# Editing a minibinder against a phage head closure protein

The target was a phage head closure protein from Clostridiaceae, or possibly one domain of it.

Target sequence: MGIRLDKIIKIQKHSVEQNENNFETEKWIDFKKFFASINNLYGREFWEAKSQHSEKTINFTIRYSKSLYDELKNKEGTKKYRIAWDNRTFDISFVDNIKYENKWINIKAIER

Starting binder sequence: SEFIELALESRQEVLQELKELPADGPDARKQAENLRKIFKNYVKAVDWDKDEELKEKKNKLEEEFKSVYDKKLDEIEALQ

A model of the two together, with the target as the first chain:
């Protein structure tokens, strides 16, 4: 199957602010929008994920963005960002710059 | 709408990538052809014809893309 960029997703960034009473509040602010291809796991990848209880992982494929990839490529980056789509939110587990070609990014994420 | 605006922005980015594509780089023709396919895909999920202003913006961008694309291919052939 070819890549169909037929959905719009939001990448959101985690932010911590103090409210007027000096308590920390957490919120997610919009970072950037992308057209994406959205696919669930199947075949061998599904069964490998099931052995680790992560079979509900969703693949989000987007065009490469240097600014996003630079934010996501380190270990803490995937904790600072999440995906919002269709009023659902997804925690990012893995980011792949396909073949290191800076053309396509595949993001694996699990709904919260 | 938000969908149409993102599609226009995404197509503009692909056009810019095509302009910056080195004609003397590896697989330059294949890379140009791939950018053209991506450019086309951003239009498939949108009914551009419902709004004459948006239809005109789409047509102008497509005309520019074709012009840049044809020129890029000429540059690639001239270097062979």
């Amino acid at each position: 199957m070819g890549i169909r960029l037929d959905k719009i997703i939001k990448i959101q960034k985690h932010s911590v602010e103090q409210n007027e009473n000096n308590f920390e509040t957490e919120k997610w602010i919009d970072f950037k929008k992308f057209f994406a291809s959205i696919n669930n796991l199947y075949g061998r990848e599904f069964w490998e994920a099931k052995s680790q209880h992560s079979e509900k992982t969703i693949n989000f494929t987007i065009r490469y963005s240097k600014s996003l990839y630079d934010e996501l490529k380190n270990k803490e980056g995937t904790k600072k960002y999440r995906i919002a789509w269709d009023n659902r939110t997804f925690d990012i587990s893995f980011v792949d710059n396909i073949k290191y070609e800076n053309k396509w990014i595949n993001i694996k994420a699990i709904e919260r | 709408s938000e969908f149409i605006e993102l599609a226009l922005e995404s197509r503009q980015e692909v056009l810019q990538e095509l302009k910056e594509l080195p004609a003397d780089g590896p697989d330059a023709r294949k890379q140009a052809e791939n950018l053209r396919k991506i450019f086309k895909n951003y239009v498939k999920a949108v009914d551009w014809d419902k709004d004459e202003e948006l239809k005109e913006k789409k047509n102008k961008l497509e005309e520019e893309f074709k012009s840049v694309y044809d020129k890029k291919l000429d540059e690639i052939e001239a270097l062979q």

Nothing was measured in the lab: every structure and outcome here is a computational prediction.

## Step 1: L6I and Y42I

Isoleucine replaced both L6 in the binder's first helix and Y42 in its second. The starting design had no reliable placement on the target, so neither old residue had assignable contacts. The pair came out behind in the prediction and was dropped. The variant's placement was also uncertain, and neither edit could be singled out.

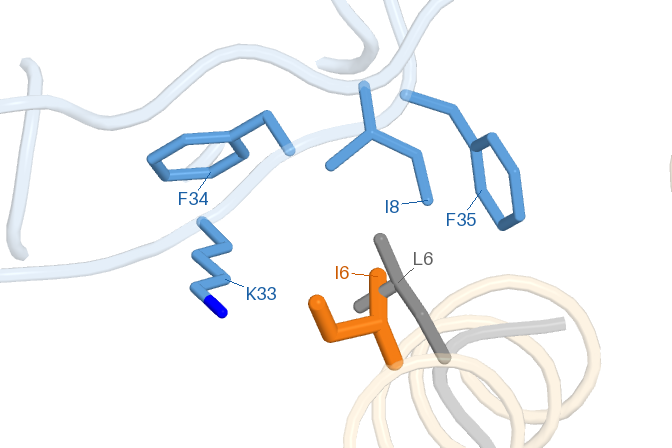
Binder edit L6I, with the old side chain in gray, the new one in orange and target I8, K33, F34 and F35 in blue. Dashes in these pictures mark polar contacts in a single prediction; the discussion ignores those that don't recur across predictions.

## Step 2: I38V

This edit trimmed one carbon from binder I38, a helix 2 residue with no established partners. The calculation showed no real preference, and the starting design remained the running best. Valine kept the branched, hydrophobic character, but without a dependable complex, little more could be inferred.

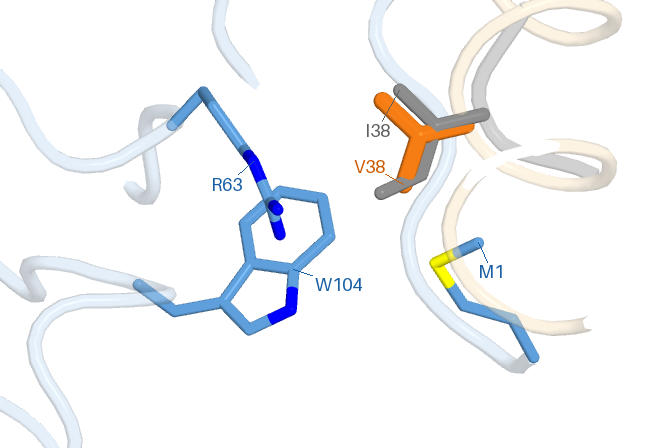
Binder edit I38V, shown with target M1, R63 and W104.

## Step 3: E2W and Q31Y

Aromatic rings replaced two polar binder residues, E2 in helix 1 and Q31 in helix 2, whose contacts were unknown. Together the edits were predicted to impair binding, and neither was kept. The added aromatic surface did not settle the binder on a site, and no contacts explained the decline.

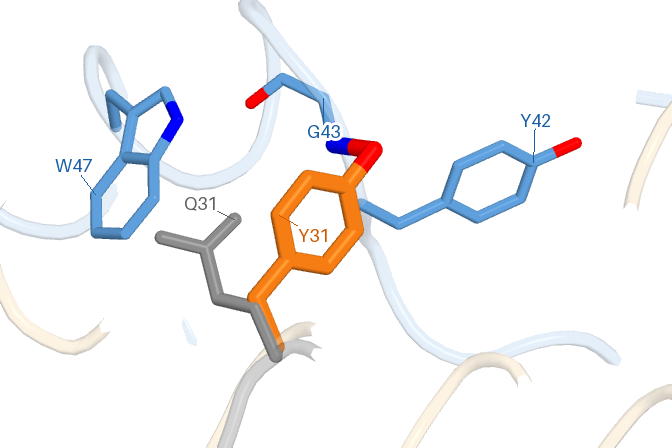
Binder edit Q31Y with target Y42, G43 and W47, the old binder overlaid on the new pose.

## Step 4: E17Q

Binder E17 in helix 1, also without known partners, became glutamine. The variant ranked worse and was set aside. Its docking remained unresolved, but since glutamine is close to glutamate in size and shape, the lost negative charge was a plausible cause.

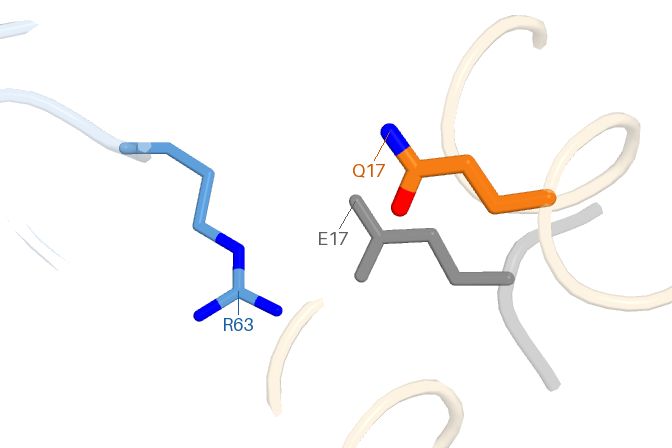
Binder edit E17Q, shown with target R63.

## Step 5: E56K

The charge was reversed at binder E56 in helix 3, for which no contacts could be assigned. Predicted binding was essentially unchanged, so the edit was not carried forward. The binder still lacked a well-defined position, making this only weak evidence that the site tolerated either charge.

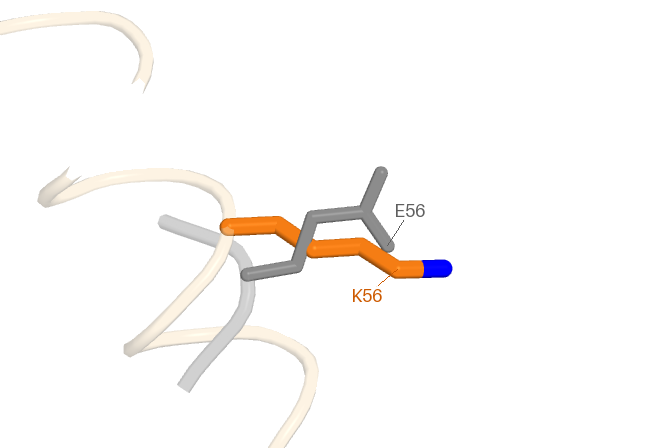
Binder edit E56K, with no target residue near enough to draw.

## Step 6: Y42F

Phenylalanine removed the hydroxyl from binder Y42 in helix 2, whose partners were still undefined. The calculation disfavored the edit, leaving the starting design in place. The hydroxyl may have helped in some way, but there was no trustworthy interface to show how.

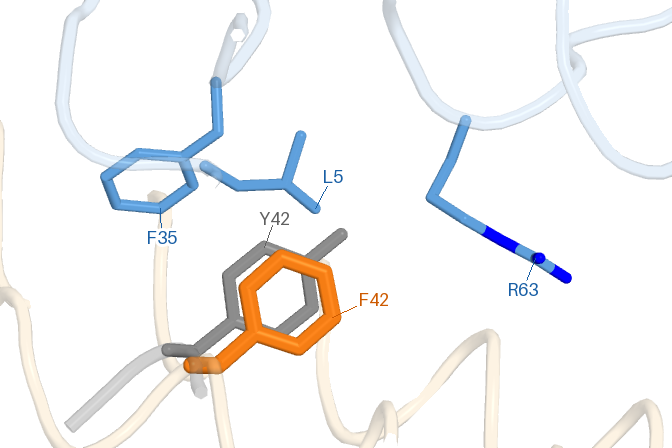
Binder edit Y42F, shown with target L5, F35 and R63.

## Step 7: K37D

Binder K37 in helix 2, with no assignable contacts, changed from a long basic residue to a short acidic one. This variant came out ahead in the prediction and became the running best.

The binder now had a credible position on the target, with D37 resting against target K103 and forming a salt bridge to it. In that arrangement the original lysine would have faced another positive charge, so the edit probably exchanged repulsion for attraction.

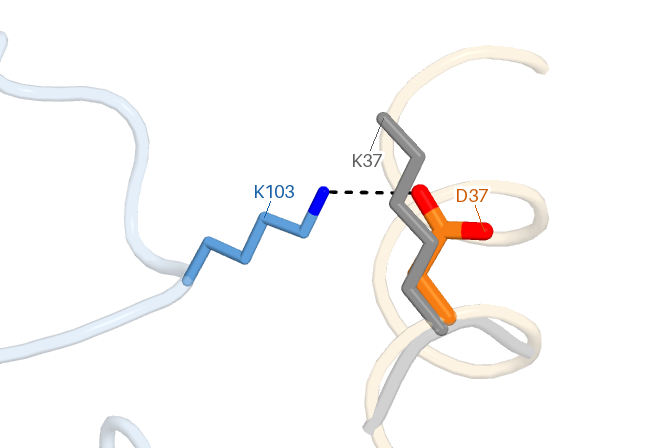
Binder edit K37D with target K103, the old binder overlaid on the new pose.

## Step 8: E13F and A45L

Binder E13 in helix 1, which formed salt bridges with target K32 and R63, became phenylalanine. In helix 2, A45, which lay against target F35, became leucine. The pair was expected to reduce affinity sharply and was discarded.

The variant could no longer be placed reliably. Phenylalanine cannot form salt bridges, and leucine may have been too large for the space beside target F35. Either or both could have been responsible.

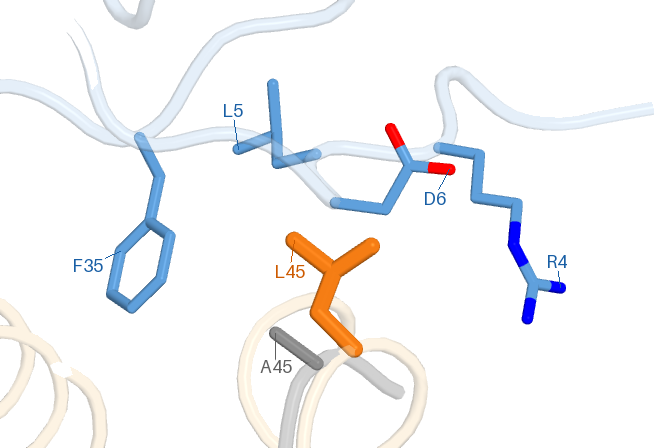
Binder edit A45L with target R4, L5, D6 and F35, the variant superposed on the earlier design's pose.

## Step 9: E17L

Leucine replaced binder E17, a helix 1 residue that made a salt bridge with target R63. The design ranked far worse, and glutamate stayed. The docking became uncertain again. Both a polar replacement in step 4 and a hydrophobic one here had fallen behind, suggesting that the negative charge itself mattered.

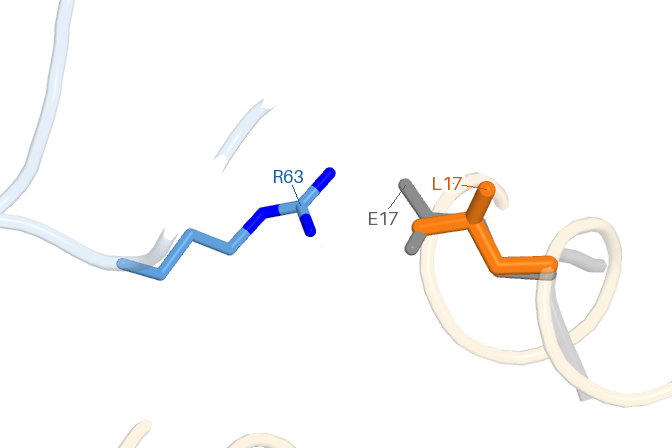
Binder edit E17L with target R63, the variant superposed on the earlier design's pose.

## Step 10: D37H

Binder D37, the helix 2 partner of target K103, became histidine. The edit was predicted to impair binding and was not retained. No dependable contacts emerged for H37. Histidine is mostly uncharged at neutral pH, so the benefit in step 7 probably involved gaining an acid as well as removing a lysine.

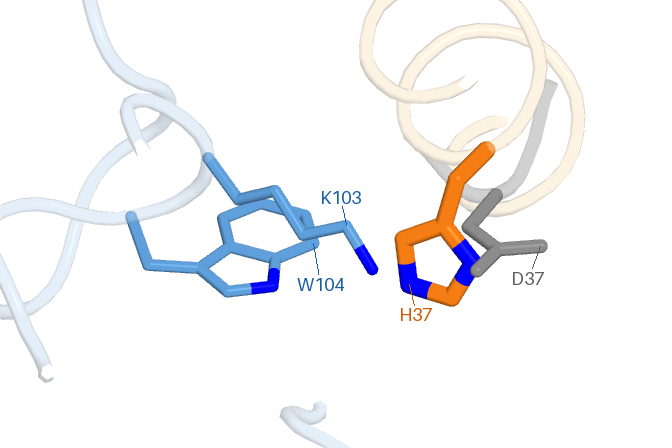
Binder edit D37H, shown with target K103 and W104.

## Step 11: E2D and A7L

In binder helix 1, E2 was shortened to aspartate and A7 enlarged to leucine. E2 had touched target I8 and formed a salt bridge with K33, while A7 had sat against target F35. The calculation strongly disfavored the combination, and both edits were dropped.

The binder lost its defined orientation. Aspartate may have fallen short of target K33, or leucine may have crowded F35, but the effects were not separated.

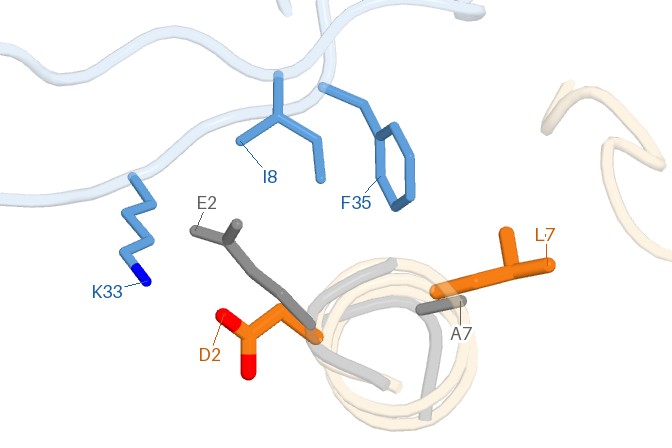
Binder edits E2D and A7L, shown with target I8, K33 and F35.

## Step 12: D37R and Y42R

Arginine went into two positions on binder helix 2. D37 had paired with target K103, and Y42 had lain against target L5, F35 and R63. This variant came out far behind in the prediction, so the K37D design remained the running best.

No convincing complex formed in the model. Positive charges introduced near target K103 and R63 would plausibly be repelled, although each edit's share was unknown.

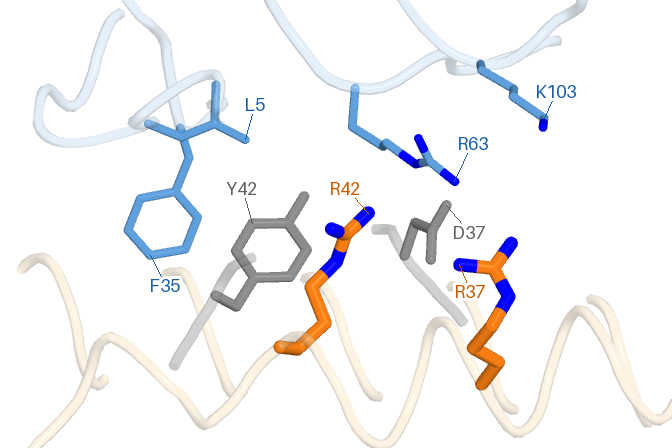
Binder edits Y42R and D37R, shown with target L5, F35, R63 and K103.

## Step 13: E13S

Serine replaced binder E13, which bridged from helix 1 to target K32 and R63. The change was expected to reduce affinity and was left behind. The variant's contacts could not be resolved, but a short, neutral serine could not have preserved either salt bridge. Unlike step 8, this isolated position 13 and supported a role for its acid.

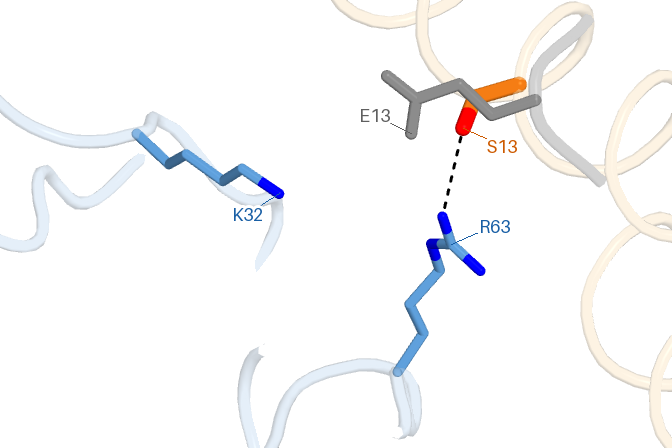
Binder edit E13S, shown with target K32 and R63.

## Step 14: Y42I

Binder Y42 in helix 2, in contact with target L5, F35 and R63, became isoleucine. The edit was predicted to improve binding greatly and joined K37D in the running best.

Of those partners, I42 kept only F35, and binder N41 lost a hydrogen bond to the backbone of target I3. The contacts therefore did not explain the gain. Perhaps a compact aliphatic side chain let the helix seat more comfortably, which neither phenylalanine nor arginine would have offered. Y42I had also been in the disfavored pair of step 1, but there it came with L6I and without K37D.

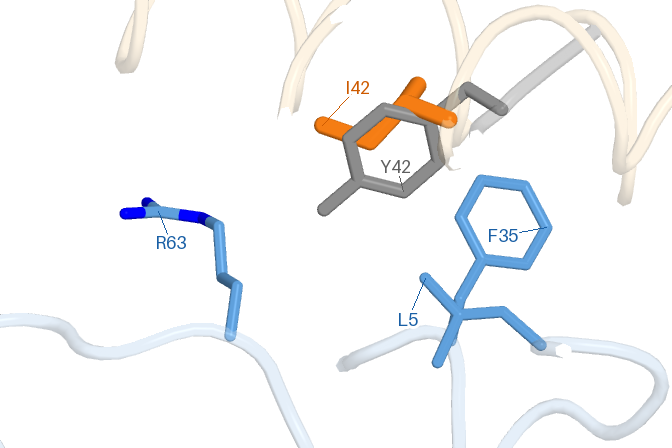
Binder edit Y42I, shown with target L5, F35 and R63.

## Step 15: F3R and S10T

On binder helix 1, F3 became arginine and S10 became threonine. F3 had rested against target D6, I8 and F35, whereas S10 only grazed F35. The calculation favored the pair, and both edits entered the running best.

R3 kept the contact with target I8 and made a hydrogen bond to the backbone of D6, while T10 lightly brushed target F35 and R63. Arginine can pack with its aliphatic stem and donate hydrogen bonds from its tip, which may have suited this mixed surface. Neither edit was tried alone, so the credit could not be divided.

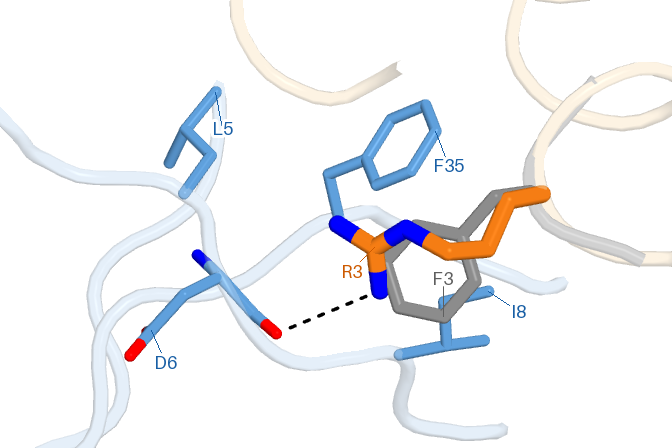
Binder edit F3R, shown with target L5, D6, I8 and F35.

## Step 16: L6V

Valine replaced binder L6, which reached from helix 1 to target strand residues I8, K33, F34 and F35. The variant ranked worse, and leucine was retained.

V6 lost target F34 but kept the other partners. Elsewhere, binder R3 gained contact with target F35 and binder T10 pressed closer to target R63, evidently without compensating. The shorter, beta-branched valine probably filled the site less well, and it is also less suited to a helix.

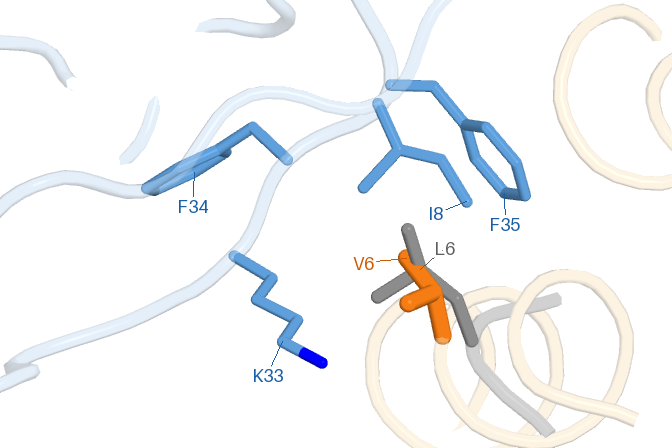
Binder edit L6V, shown with target I8, K33, F34 and F35.

## Step 17: I38V and K57I

Binder I38 in helix 2, nestled against target R63, K103 and W104, became valine. K57 in helix 3, which had no persistent target partner, became isoleucine. The pair came out about level in the prediction and was not adopted.

V38 still touched target R63 and W104 but not K103, and I57 found no consistent partner. As in step 2, valine seemed tolerable at position 38, though offsetting effects could not be excluded.

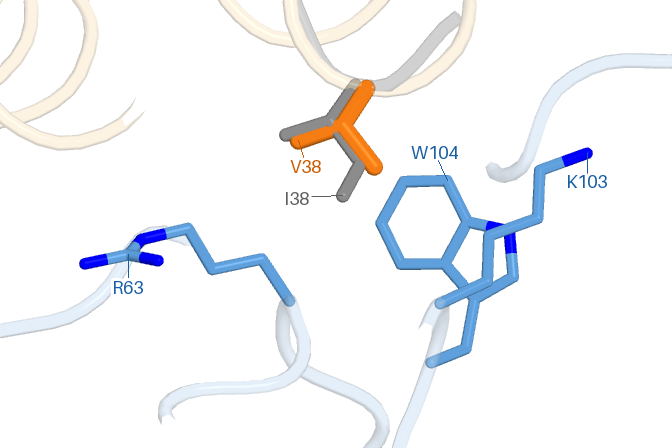
Binder edit I38V, shown with target R63, K103 and W104.

## The overall best: F3R, S10T, K37D and Y42I

The design from step 15 was the overall best. It ranked far better than the start and had a confidently predicted interface.

Final binder sequence: SERIELALETRQEVLQELKELPADGPDARKQAENLRDIFKNIVKAVDWDKDEELKEKKNKLEEEFKSVYDKKLDEIEALQ

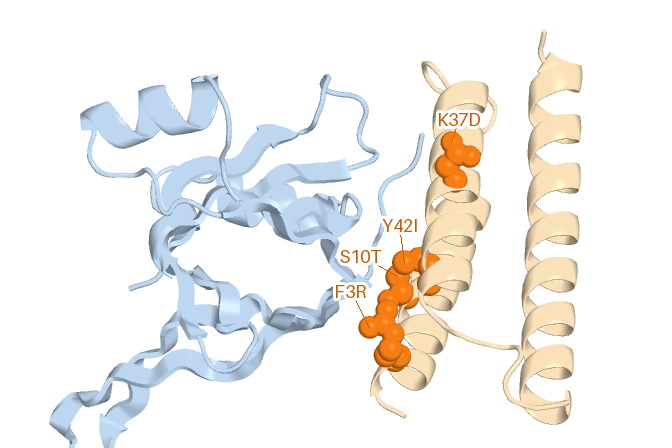
The whole final complex, with the target in pale blue, the binder in pale orange and side chains that differ from the start as orange spheres.

## What this target wants from a binder

The predictions favored acidic side chains facing the target's basic residues. Binder E13 paired with target K32 and R63, binder E17 with R63, and binder D37 with K103, and single edits supported an acid at all three positions. Binder E2 and E9 added salt bridges to target K33 and K32, respectively, but were not tested individually.

Around target F35, the calculation favored aliphatic side chains of suitable size: leucine over valine at binder position 6 and, with D37 present, isoleucine over tyrosine at 42. Binder A7 and A45 also met that ring. Keeping them small looked prudent, although each was enlarged only alongside another edit. Binder I38 and N41 lay against target W104, with valine apparently acceptable at 38.

Hydrogen bonds to the target backbone completed the modelled interface, from binder R3 to target D6 and from binder Q31 and N34 to target E101. These suggested keeping polar side chains there, though R3 was favored only together with T10. Edits involving helix 3 made little predicted difference.

The predictions argued against neutralizing the acids at binder positions 13, 17 and 37, placing positive charge opposite target K103 or possibly R63, and shortening binder L6.